Side-chain swaps in a minibinder against a DUF7674 protein

The target is a DUF7674 domain-containing protein from Flavobacteriaceae.

Target sequence: MFLSLNIVCNMKIKKIDIIFQESEVEQVFQKLISDWNELTDFYNKEVKFDYEDPSDRLAYIDIADISRFIVDKKKLGQTENFETFFKNVEELMIFGDDYVKNLIVVGLFEGIQNIGGSEIDYYKSFDKWLKTNSLKAWKNLIDSWEGLDWKKTN

Starting binder sequence: MKKSWEKLLNPGQRKSLRRLVAVLDEYREGSKHPDRVSPAQIAAVQQFAQRFGFSVEQVLVFLEELDRE

Structure prediction before any mutation:
């Protein structure tokens, strides 16, 4: 089948956009938990809420439980799955729409920084796992919360 | 005295309200800045209001009513 490159690219772009859109937020959570069996089990047993209508999804509540899981693992030094997890997060930052990006930054990242605020080092100890878009967003959150001086003392 | 959240929310929405309270409390308890309201807290309240057809002000009343229990 010889389709023009523009047609094939447009078809692939449309499929990617469908995967990471607001109406398909469960696919976002499936991406977040992928490749990590313990997190997947936690999500299915304790996070996934049985919404009567899928459009009633309270993603900003559900994502807070993911943030807590990450904080707990960080506190225990059990970070062997963090590289794969944050790689998947970076892909959501690249390919997600504005809703998905906001859910990652305002939901996931801010959840980790707040829930872990007094117990983990969120200034620099995640830097080795955070990729280009994620690291920028992570640092910008700290800037907005604490101003610029945290970079001098941490 | 029957509180407005009991009158206006169905059983599933009441469960979701208690989950919202738990999340807001967890953010505040862990935060280095517990006196400030974060964008994450605002987003969770706004999404609850939007999804269930309430104003943010109504959801804040529900949260205050639960805090008094």
């Amino acid at each position: 089948m010889f389709l023009s490159l523009n047609i094939v690219c447009n078809m692939k772009i449309k499929k990617i956009d469908i995967i990471f859109q607001e109406s398909e937020v469960e696919q976002v959570f499936q991406k977040l938990i992928s490749d990590w069996n313990e997190l997947t089990d936690f999500y299915n047993k304790e996070v996934k809420f049985d919404y009567e209508d899928p459009s009633d999804r309270l993603a900003y509540i559900d994502i807070a439980d993911i943030s807590r899981f990450i904080v707990d693992k960080k506190k225990l030094g059990q970070t062997e799955n963090f590289e794969t997890f944050f790689k998947n997060v970076e892909e959501l930052m690249i390919f997600g729409d504005d809703y998905v990006k906001n859910l990652i930054v305002v939901g996931l990242f801010e959840g980790i920084q707040n829930i872990g605020g007094s117990e983990i080092d969120y200034y620099k100890s995640f830097d080795k796992w955070l990729k280009t878009n994620s690291l920028k967003a992570w640092k910008n959150l700290i800037d907005s919360w604490e101003g610029l001086d945290w970079k001098k003392t941490n | 005295m029957k509180k407005s959240w009991e009158k206006l929310l169905n059983p599933g929405q009441r469960k979701s309200l208690r989950r919202l309270v738990a999340v807001l409390d967890e953010y505040r308890e862990g935060s280095k800045h517990p006196d400030r309201v974060s964008p994450a807290q605002i987003a969770a309240v706004q999404q609850f209001a939007q999804r269930f057809g309430f104003s943010v002000e109504q959801v804040l009343v529900f949260l205050e009513e639960l805090d008094r229990e």

All structures and outcomes here are computed predictions, not laboratory measurements.

Mutant 1 carries H33N and R51K. Binder loop residue His33 rests on target Trp145 and Glu146, while helix 3 residue Arg51 hydrogen-bonds to the backbone of target Ser55 and Arg57. All told, the mutant is predicted to bind much like the starting design, which remains the running best. Asn33 keeps the Trp145 contact and Lys51 the backbone bonds, suggesting that another long hydrogen-bond donor can replace arginine.

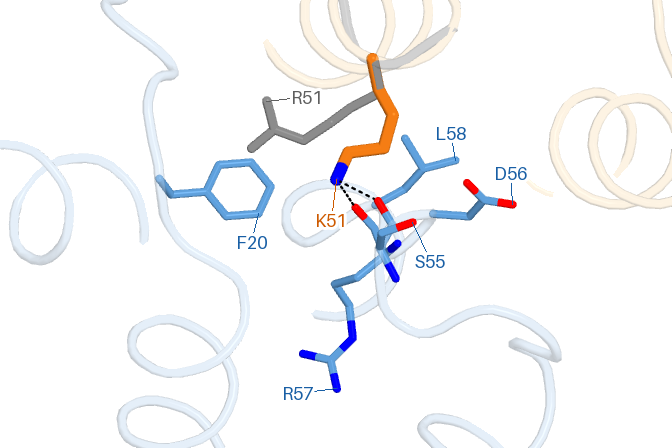
R51K beside target Ser55, Arg57 and Leu58, with the old side chain gray, the new one orange and target residues blue. Dashes in these pictures mark polar contacts in a single prediction; the text goes by what most predictions agree on, which may be fewer bonds.

Mutant 2 combines S31I and R51P, replacing Arg51 and the loop serine whose backbone bonds to that of target Asn114. Predicted affinity is far lower than for the running best. Ile31 lies against target Asn114 and Trp145 without that bond, binder Gly30 loses its backbone bonds to target Gly117 and Ser118, and Pro51 hardly reaches the target. A branched residue may distort the loop, while proline cannot donate hydrogen bonds and suits helices poorly.

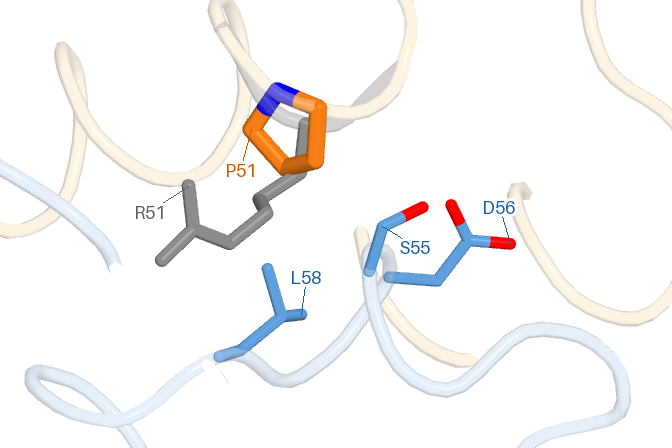
R51P beside target Ser55, Asp56 and Leu58.

Mutant 3 introduces K15V and K32H. Binder Lys15, in helix 2, touches target Phe49, and loop residue Lys32 meets target Gly117, Tyr122 and Tyr123. The computed result is a regression from the running best. Val15 has no stable contact, whereas His32 adds hydrogen bonds to Gly117 and Tyr122. Losing the long side chain at 15 may outweigh those bonds, although neither swap is isolated.

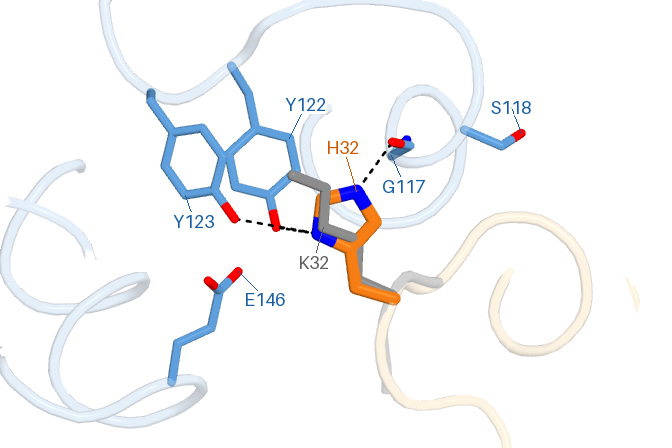
K32H beside target Gly117, Tyr122 and Tyr123.

Mutant 4 pairs R19M with A40K. Binder Arg19, in helix 2, forms salt bridges with target Asp62 and Asp65, and the backbone of Ala40, in helix 3, bonds to target Glu110. This sequence is modelled to bind far more loosely. The binder shifts, Met19 retains only target Ile61, and Lys40 loses the Glu110 bond. Neutral methionine cannot pair with the aspartates, and lysine may crowd the alanine's site.

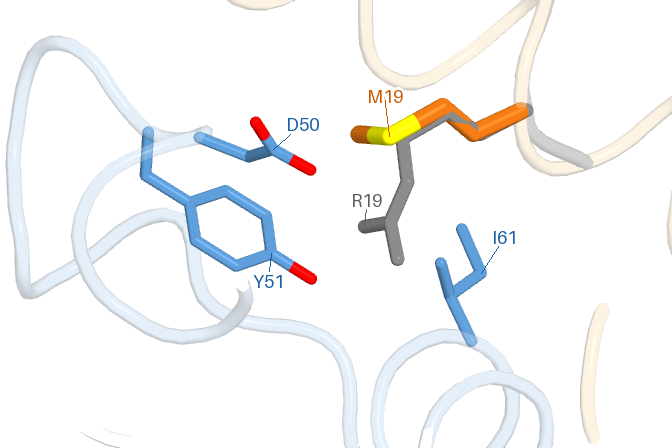
R19M beside target Asp50, Tyr51 and Ile61.

Mutant 5 makes the helix 3 swaps Q47E and R51Q. Binder Gln47 bonds to the backbone of target Ala59 and Tyr60, near the stretch held by binder Arg51. This is probably a better binder, by prediction, and becomes the running best. Both new residues keep their backbone bonds, and Glu47 adds packing against target Ile18, Phe20 and Ala59. A carboxylate may be the better acceptor for the backbone NH groups there.

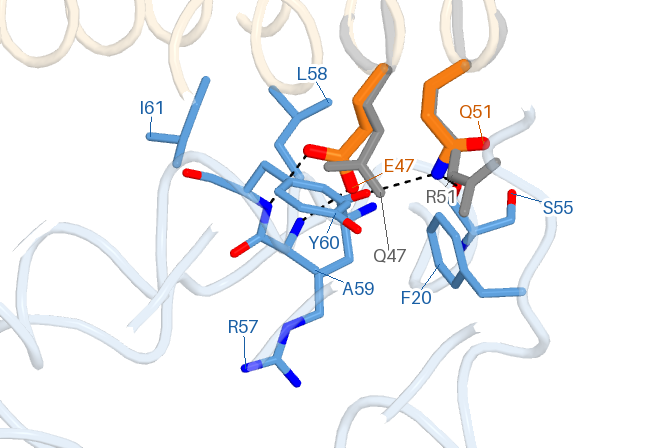
Q47E and R51Q beside target Ser55, Arg57, Ala59 and Tyr60.

Mutant 6 applies V37W and E47A to this new design. Binder loop residue Val37 touches target Asn6, Ile7 and Asn10, while Glu47 holds target Ala59 and Tyr60. Binding is expected to be far weaker than for the running best. No reliable pose emerges, so contacts cannot explain the result; the missing carboxylate and the bulky tryptophan are both plausible causes.

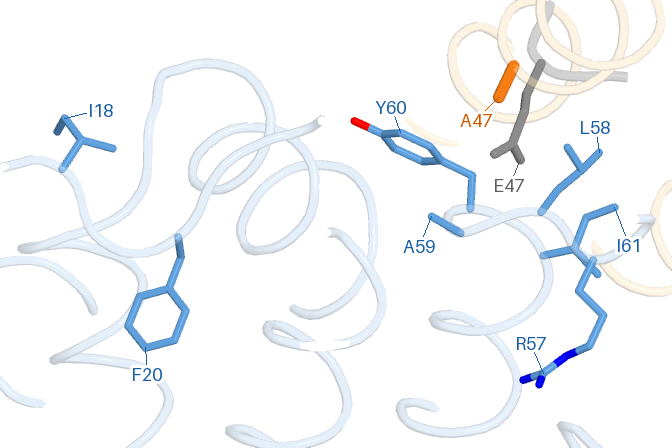
E47A with target Ile18, Ala59 and Tyr60.

Mutant 7 carries G30D and H33N. Binder Gly30 ends helix 2 and pairs with the backbone of target Gly117 and Ser118, and His33 rests on target Trp145 and Glu146. All told, predicted binding is much weaker. Asp30 touches target Ile115 but loses the pairing, binder Ser31 loses its backbone bond, and Asn33 disengages. Because mutant 1 tolerates H33N, the likelier cause is loss of a backbone shape that glycine allows.

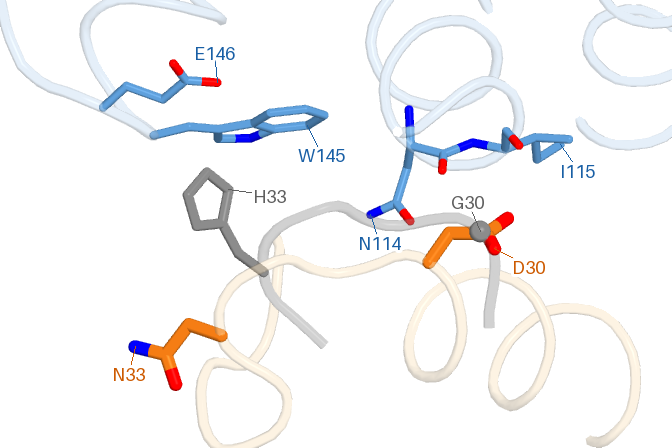
G30D and H33N with target Asn114, Ile115, Trp145 and Glu146.

Mutant 8 combines V37P and P39R. Binder Val37 lies by target Asn6, Ile7 and Asn10, and Pro39 begins helix 3 against target Val106 and Glu110. Predicted affinity is similar, and the running best stands. Pro37 meets target Ser4 and Val8 instead, while Arg39 keeps Val106 and bonds to Glu110 through its backbone. Both positions appear permissive.

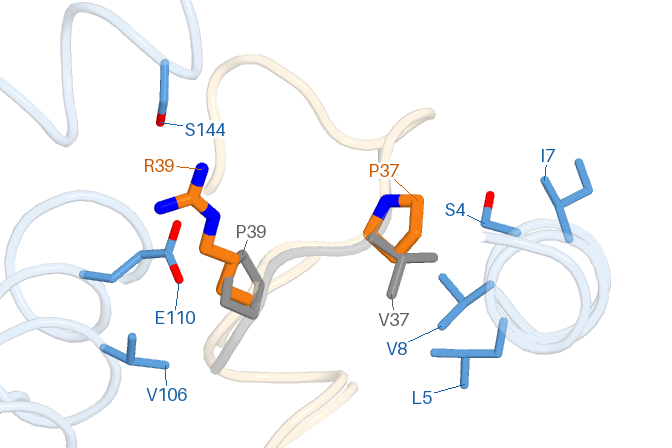
V37P and P39R beside target Ser4, Val8, Val106 and Glu110.

Mutant 9 introduces Y27F and S31F. Binder Tyr27, in helix 2, sits against target Ala64, Gly111, Asn114 and Ile115, and binder Ser31 bonds to the Asn114 backbone. The computed result is a large regression. Phe27 loses Ala64, Phe31 reaches target Trp145, and the backbone bonds of binder positions 30 and 31 disappear. As in mutant 2, bulk at 31 may displace the loop, though the lost tyrosine hydroxyl could also matter.

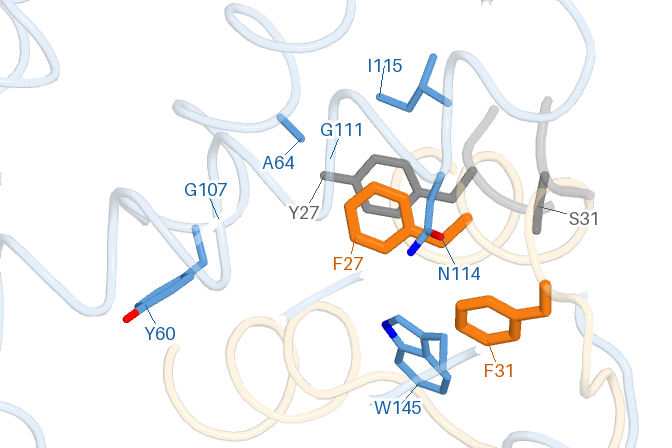
Y27F and S31F with target Ala64, Asn114, Ile115 and Trp145.

Mutant 10 pairs D35L with A43G. The backbone of binder loop residue Asp35 bonds to target Asn6, and Ala43, in helix 3, rests on target Tyr60. This sequence is modelled to bind more loosely. Leu35 keeps the bond, but Gly43 only grazes Tyr60. Removing the methyl group plausibly costs both packing and helix stability.

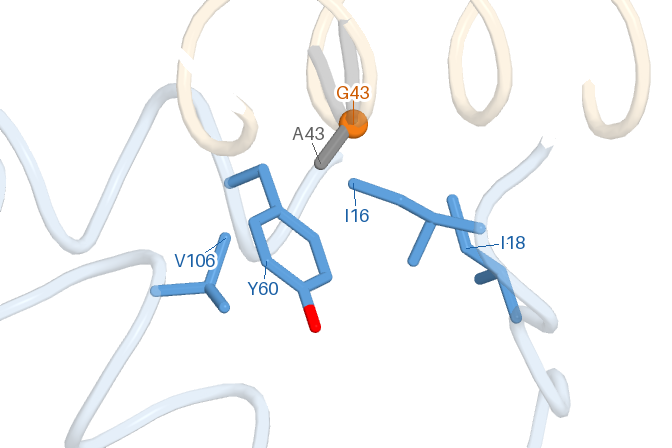
A43G beside target Ile16, Ile18 and Tyr60.

Mutant 11 makes the swaps V37Q and Q46E. Binder Val37 touches target Asn6, Ile7 and Asn10, and Gln46, in helix 3, meets target Lys15 and the Ile16 backbone. The prediction is probably a neutral change, and neither swap is kept. Gln37 only brushes target Trp145 and Glu46 has no lasting partner, so the original contacts seem to contribute little.

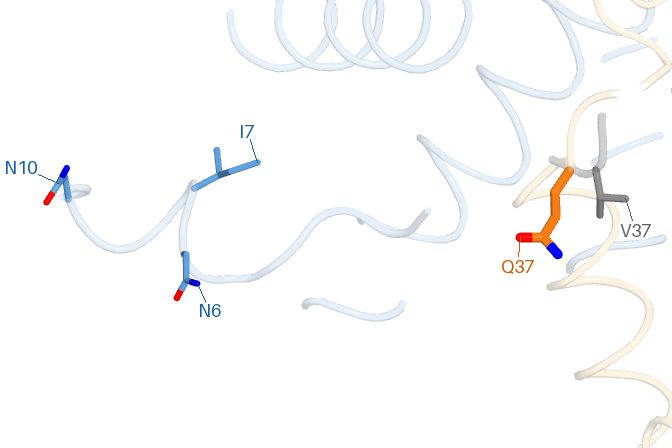
V37Q with target Asn6, Ile7 and Asn10.

Mutant 12 carries S4M and Q51R. Binder Ser4, in helix 1, has no stable target contact, and Gln51 bonds to the backbone of target Ser55 and Arg57. Binding is expected to be on par with the running best, which stays. Met4 remains unengaged, and Arg51 keeps those bonds. Since restoring arginine appears to cost little, the gain in mutant 5 probably comes from Glu47.

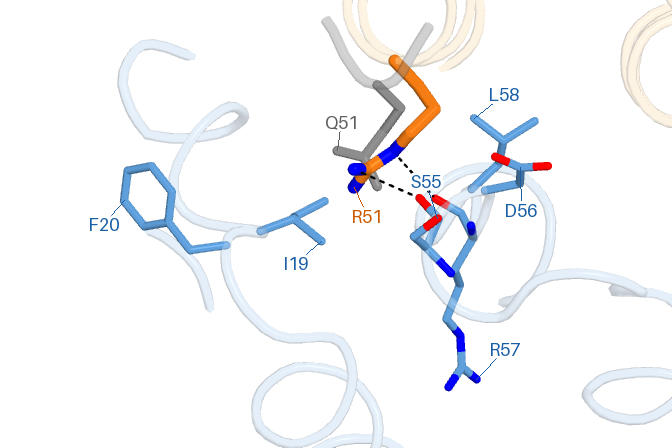
Q51R beside target Ser55, Asp56, Arg57 and Leu58.

Mutant 13 combines P39Q and A44L in helix 3. Binder Pro39 touches target Val106 and Glu110, while Ala44 scarcely reaches target Tyr60. All told, the mutant is predicted to bind more strongly and becomes the running best. Gln39 keeps Val106, and Leu44 settles against target Tyr60 and Ile61 as binder Leu20 and Val23 release Ile61. Fuller hydrophobic packing at 44 is a likely reason, although the swaps are not tested separately.

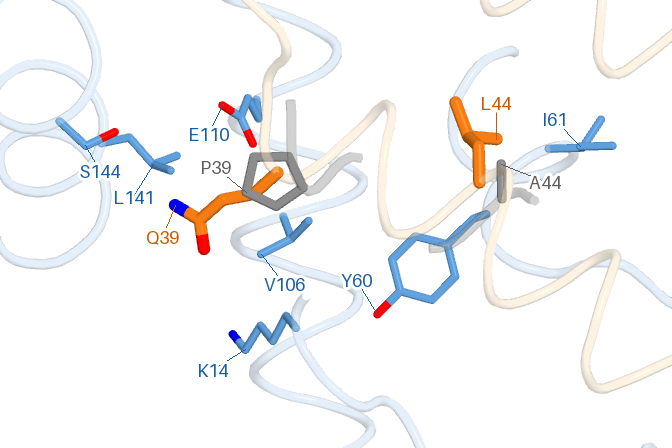
P39Q and A44L beside target Tyr60, Ile61, Val106 and Glu110.

Mutant 14 adds Q46W and E64I to that design. Binder Gln46 now only grazes target Ile13, Lys14 and Ile16, and Glu64, in helix 4, brushes target Leu5. Predicted affinity is similar, so neither swap is retained. Trp46 and Ile64 also make only glancing contacts, suggesting that hydrophobic residues gain little at these edges.

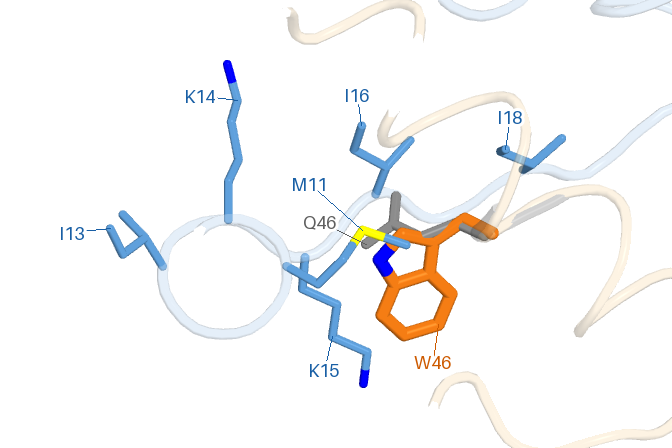
Q46W beside target Met11, Ile16 and Ile18.

Mutant 15 introduces D25N and L44V. Binder Asp25, in helix 2, lightly touches target Phe2, and Leu44 covers target Tyr60 and Ile61. The computed result is essentially no change, and the running best stands. Asn25 sits more fully against Phe2, and Val44 keeps both partners, so a smaller branched hydrophobic residue seems sufficient.

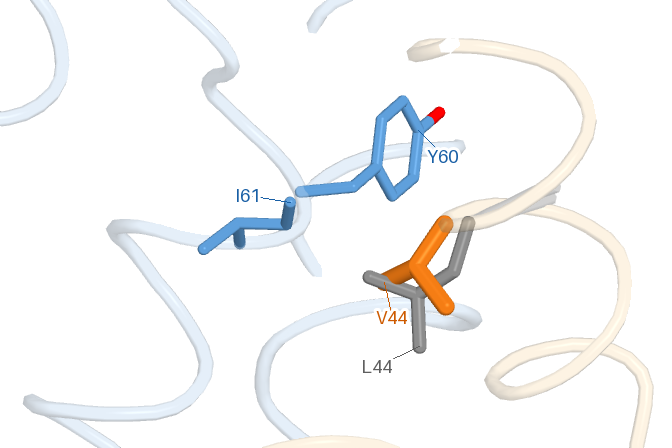
L44V beside target Tyr60 and Ile61.

Mutant 16 pairs H33N with Q51K. Binder His33 now hydrogen-bonds to target Glu146, and Gln51 to the backbone of target Ser55 and Arg57. This sequence is modelled to bind about as tightly and is not carried forward. Asn33 trades Glu146 for target Trp145, while Lys51 keeps the backbone bonds and adds a salt bridge to target Glu22. That bridge may be worth little, or may offset the lost histidine bond.

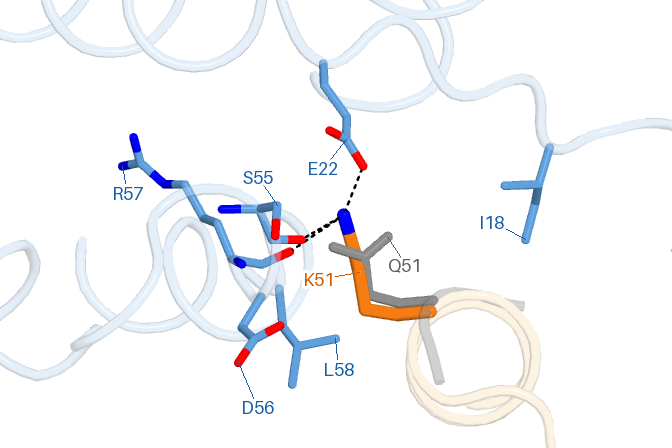
Q51K beside target Glu22, Ser55 and Arg57.

The best design overall is mutant 13, which carries P39Q, A44L, Q47E and R51Q. Its interface is confidently modelled, and it is predicted to bind more strongly than the starting design.

Final binder sequence: MKKSWEKLLNPGQRKSLRRLVAVLDEYREGSKHPDRVSQAQIALVQEFAQQFGFSVEQVLVFLEELDRE

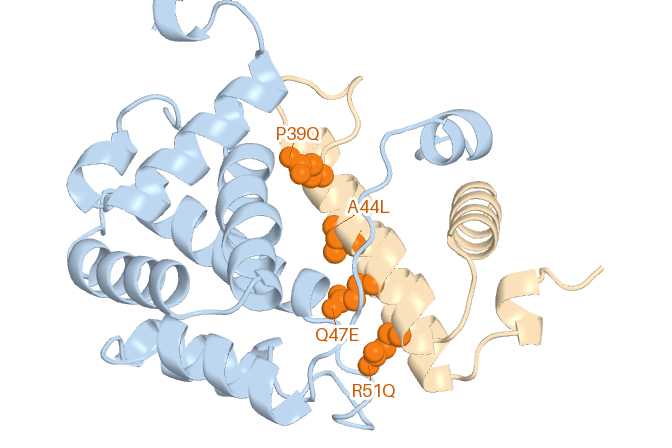
The final complex, with the target pale blue, the binder pale orange and the side chains from P39Q, A44L, Q47E and R51Q as orange spheres.

The predictions favor a binder whose helix 3 follows target Ser55 through Ile61: glutamate at 47 to accept backbone hydrogen bonds, glutamine, arginine or lysine at 51 to donate them, alanine at 43 against target Tyr60, and leucine or valine at 44 against Tyr60 and Ile61. They also favor keeping binder Arg19 opposite target Asp62 and Asp65, Ala40 by target Glu110, Tyr27 by target Ala64 and Ile115, and the small Gly30 and Ser31 for backbone pairing with target Asn114, Gly117 and Ser118. Binder positions 33, 39 and 46 appear tolerant, and 37 accepts proline or glutamine.

Because the swaps come in pairs, individual liabilities are inferred. The predictions argue against larger residues at binder positions 30 and 31, glycine at 43, proline at 51, and loss of the polar groups at 19 and 47. Valine at 15, histidine at 32, tryptophan at 37 and lysine at 40 also warrant caution, since each appears only in a mutant predicted to bind more weakly.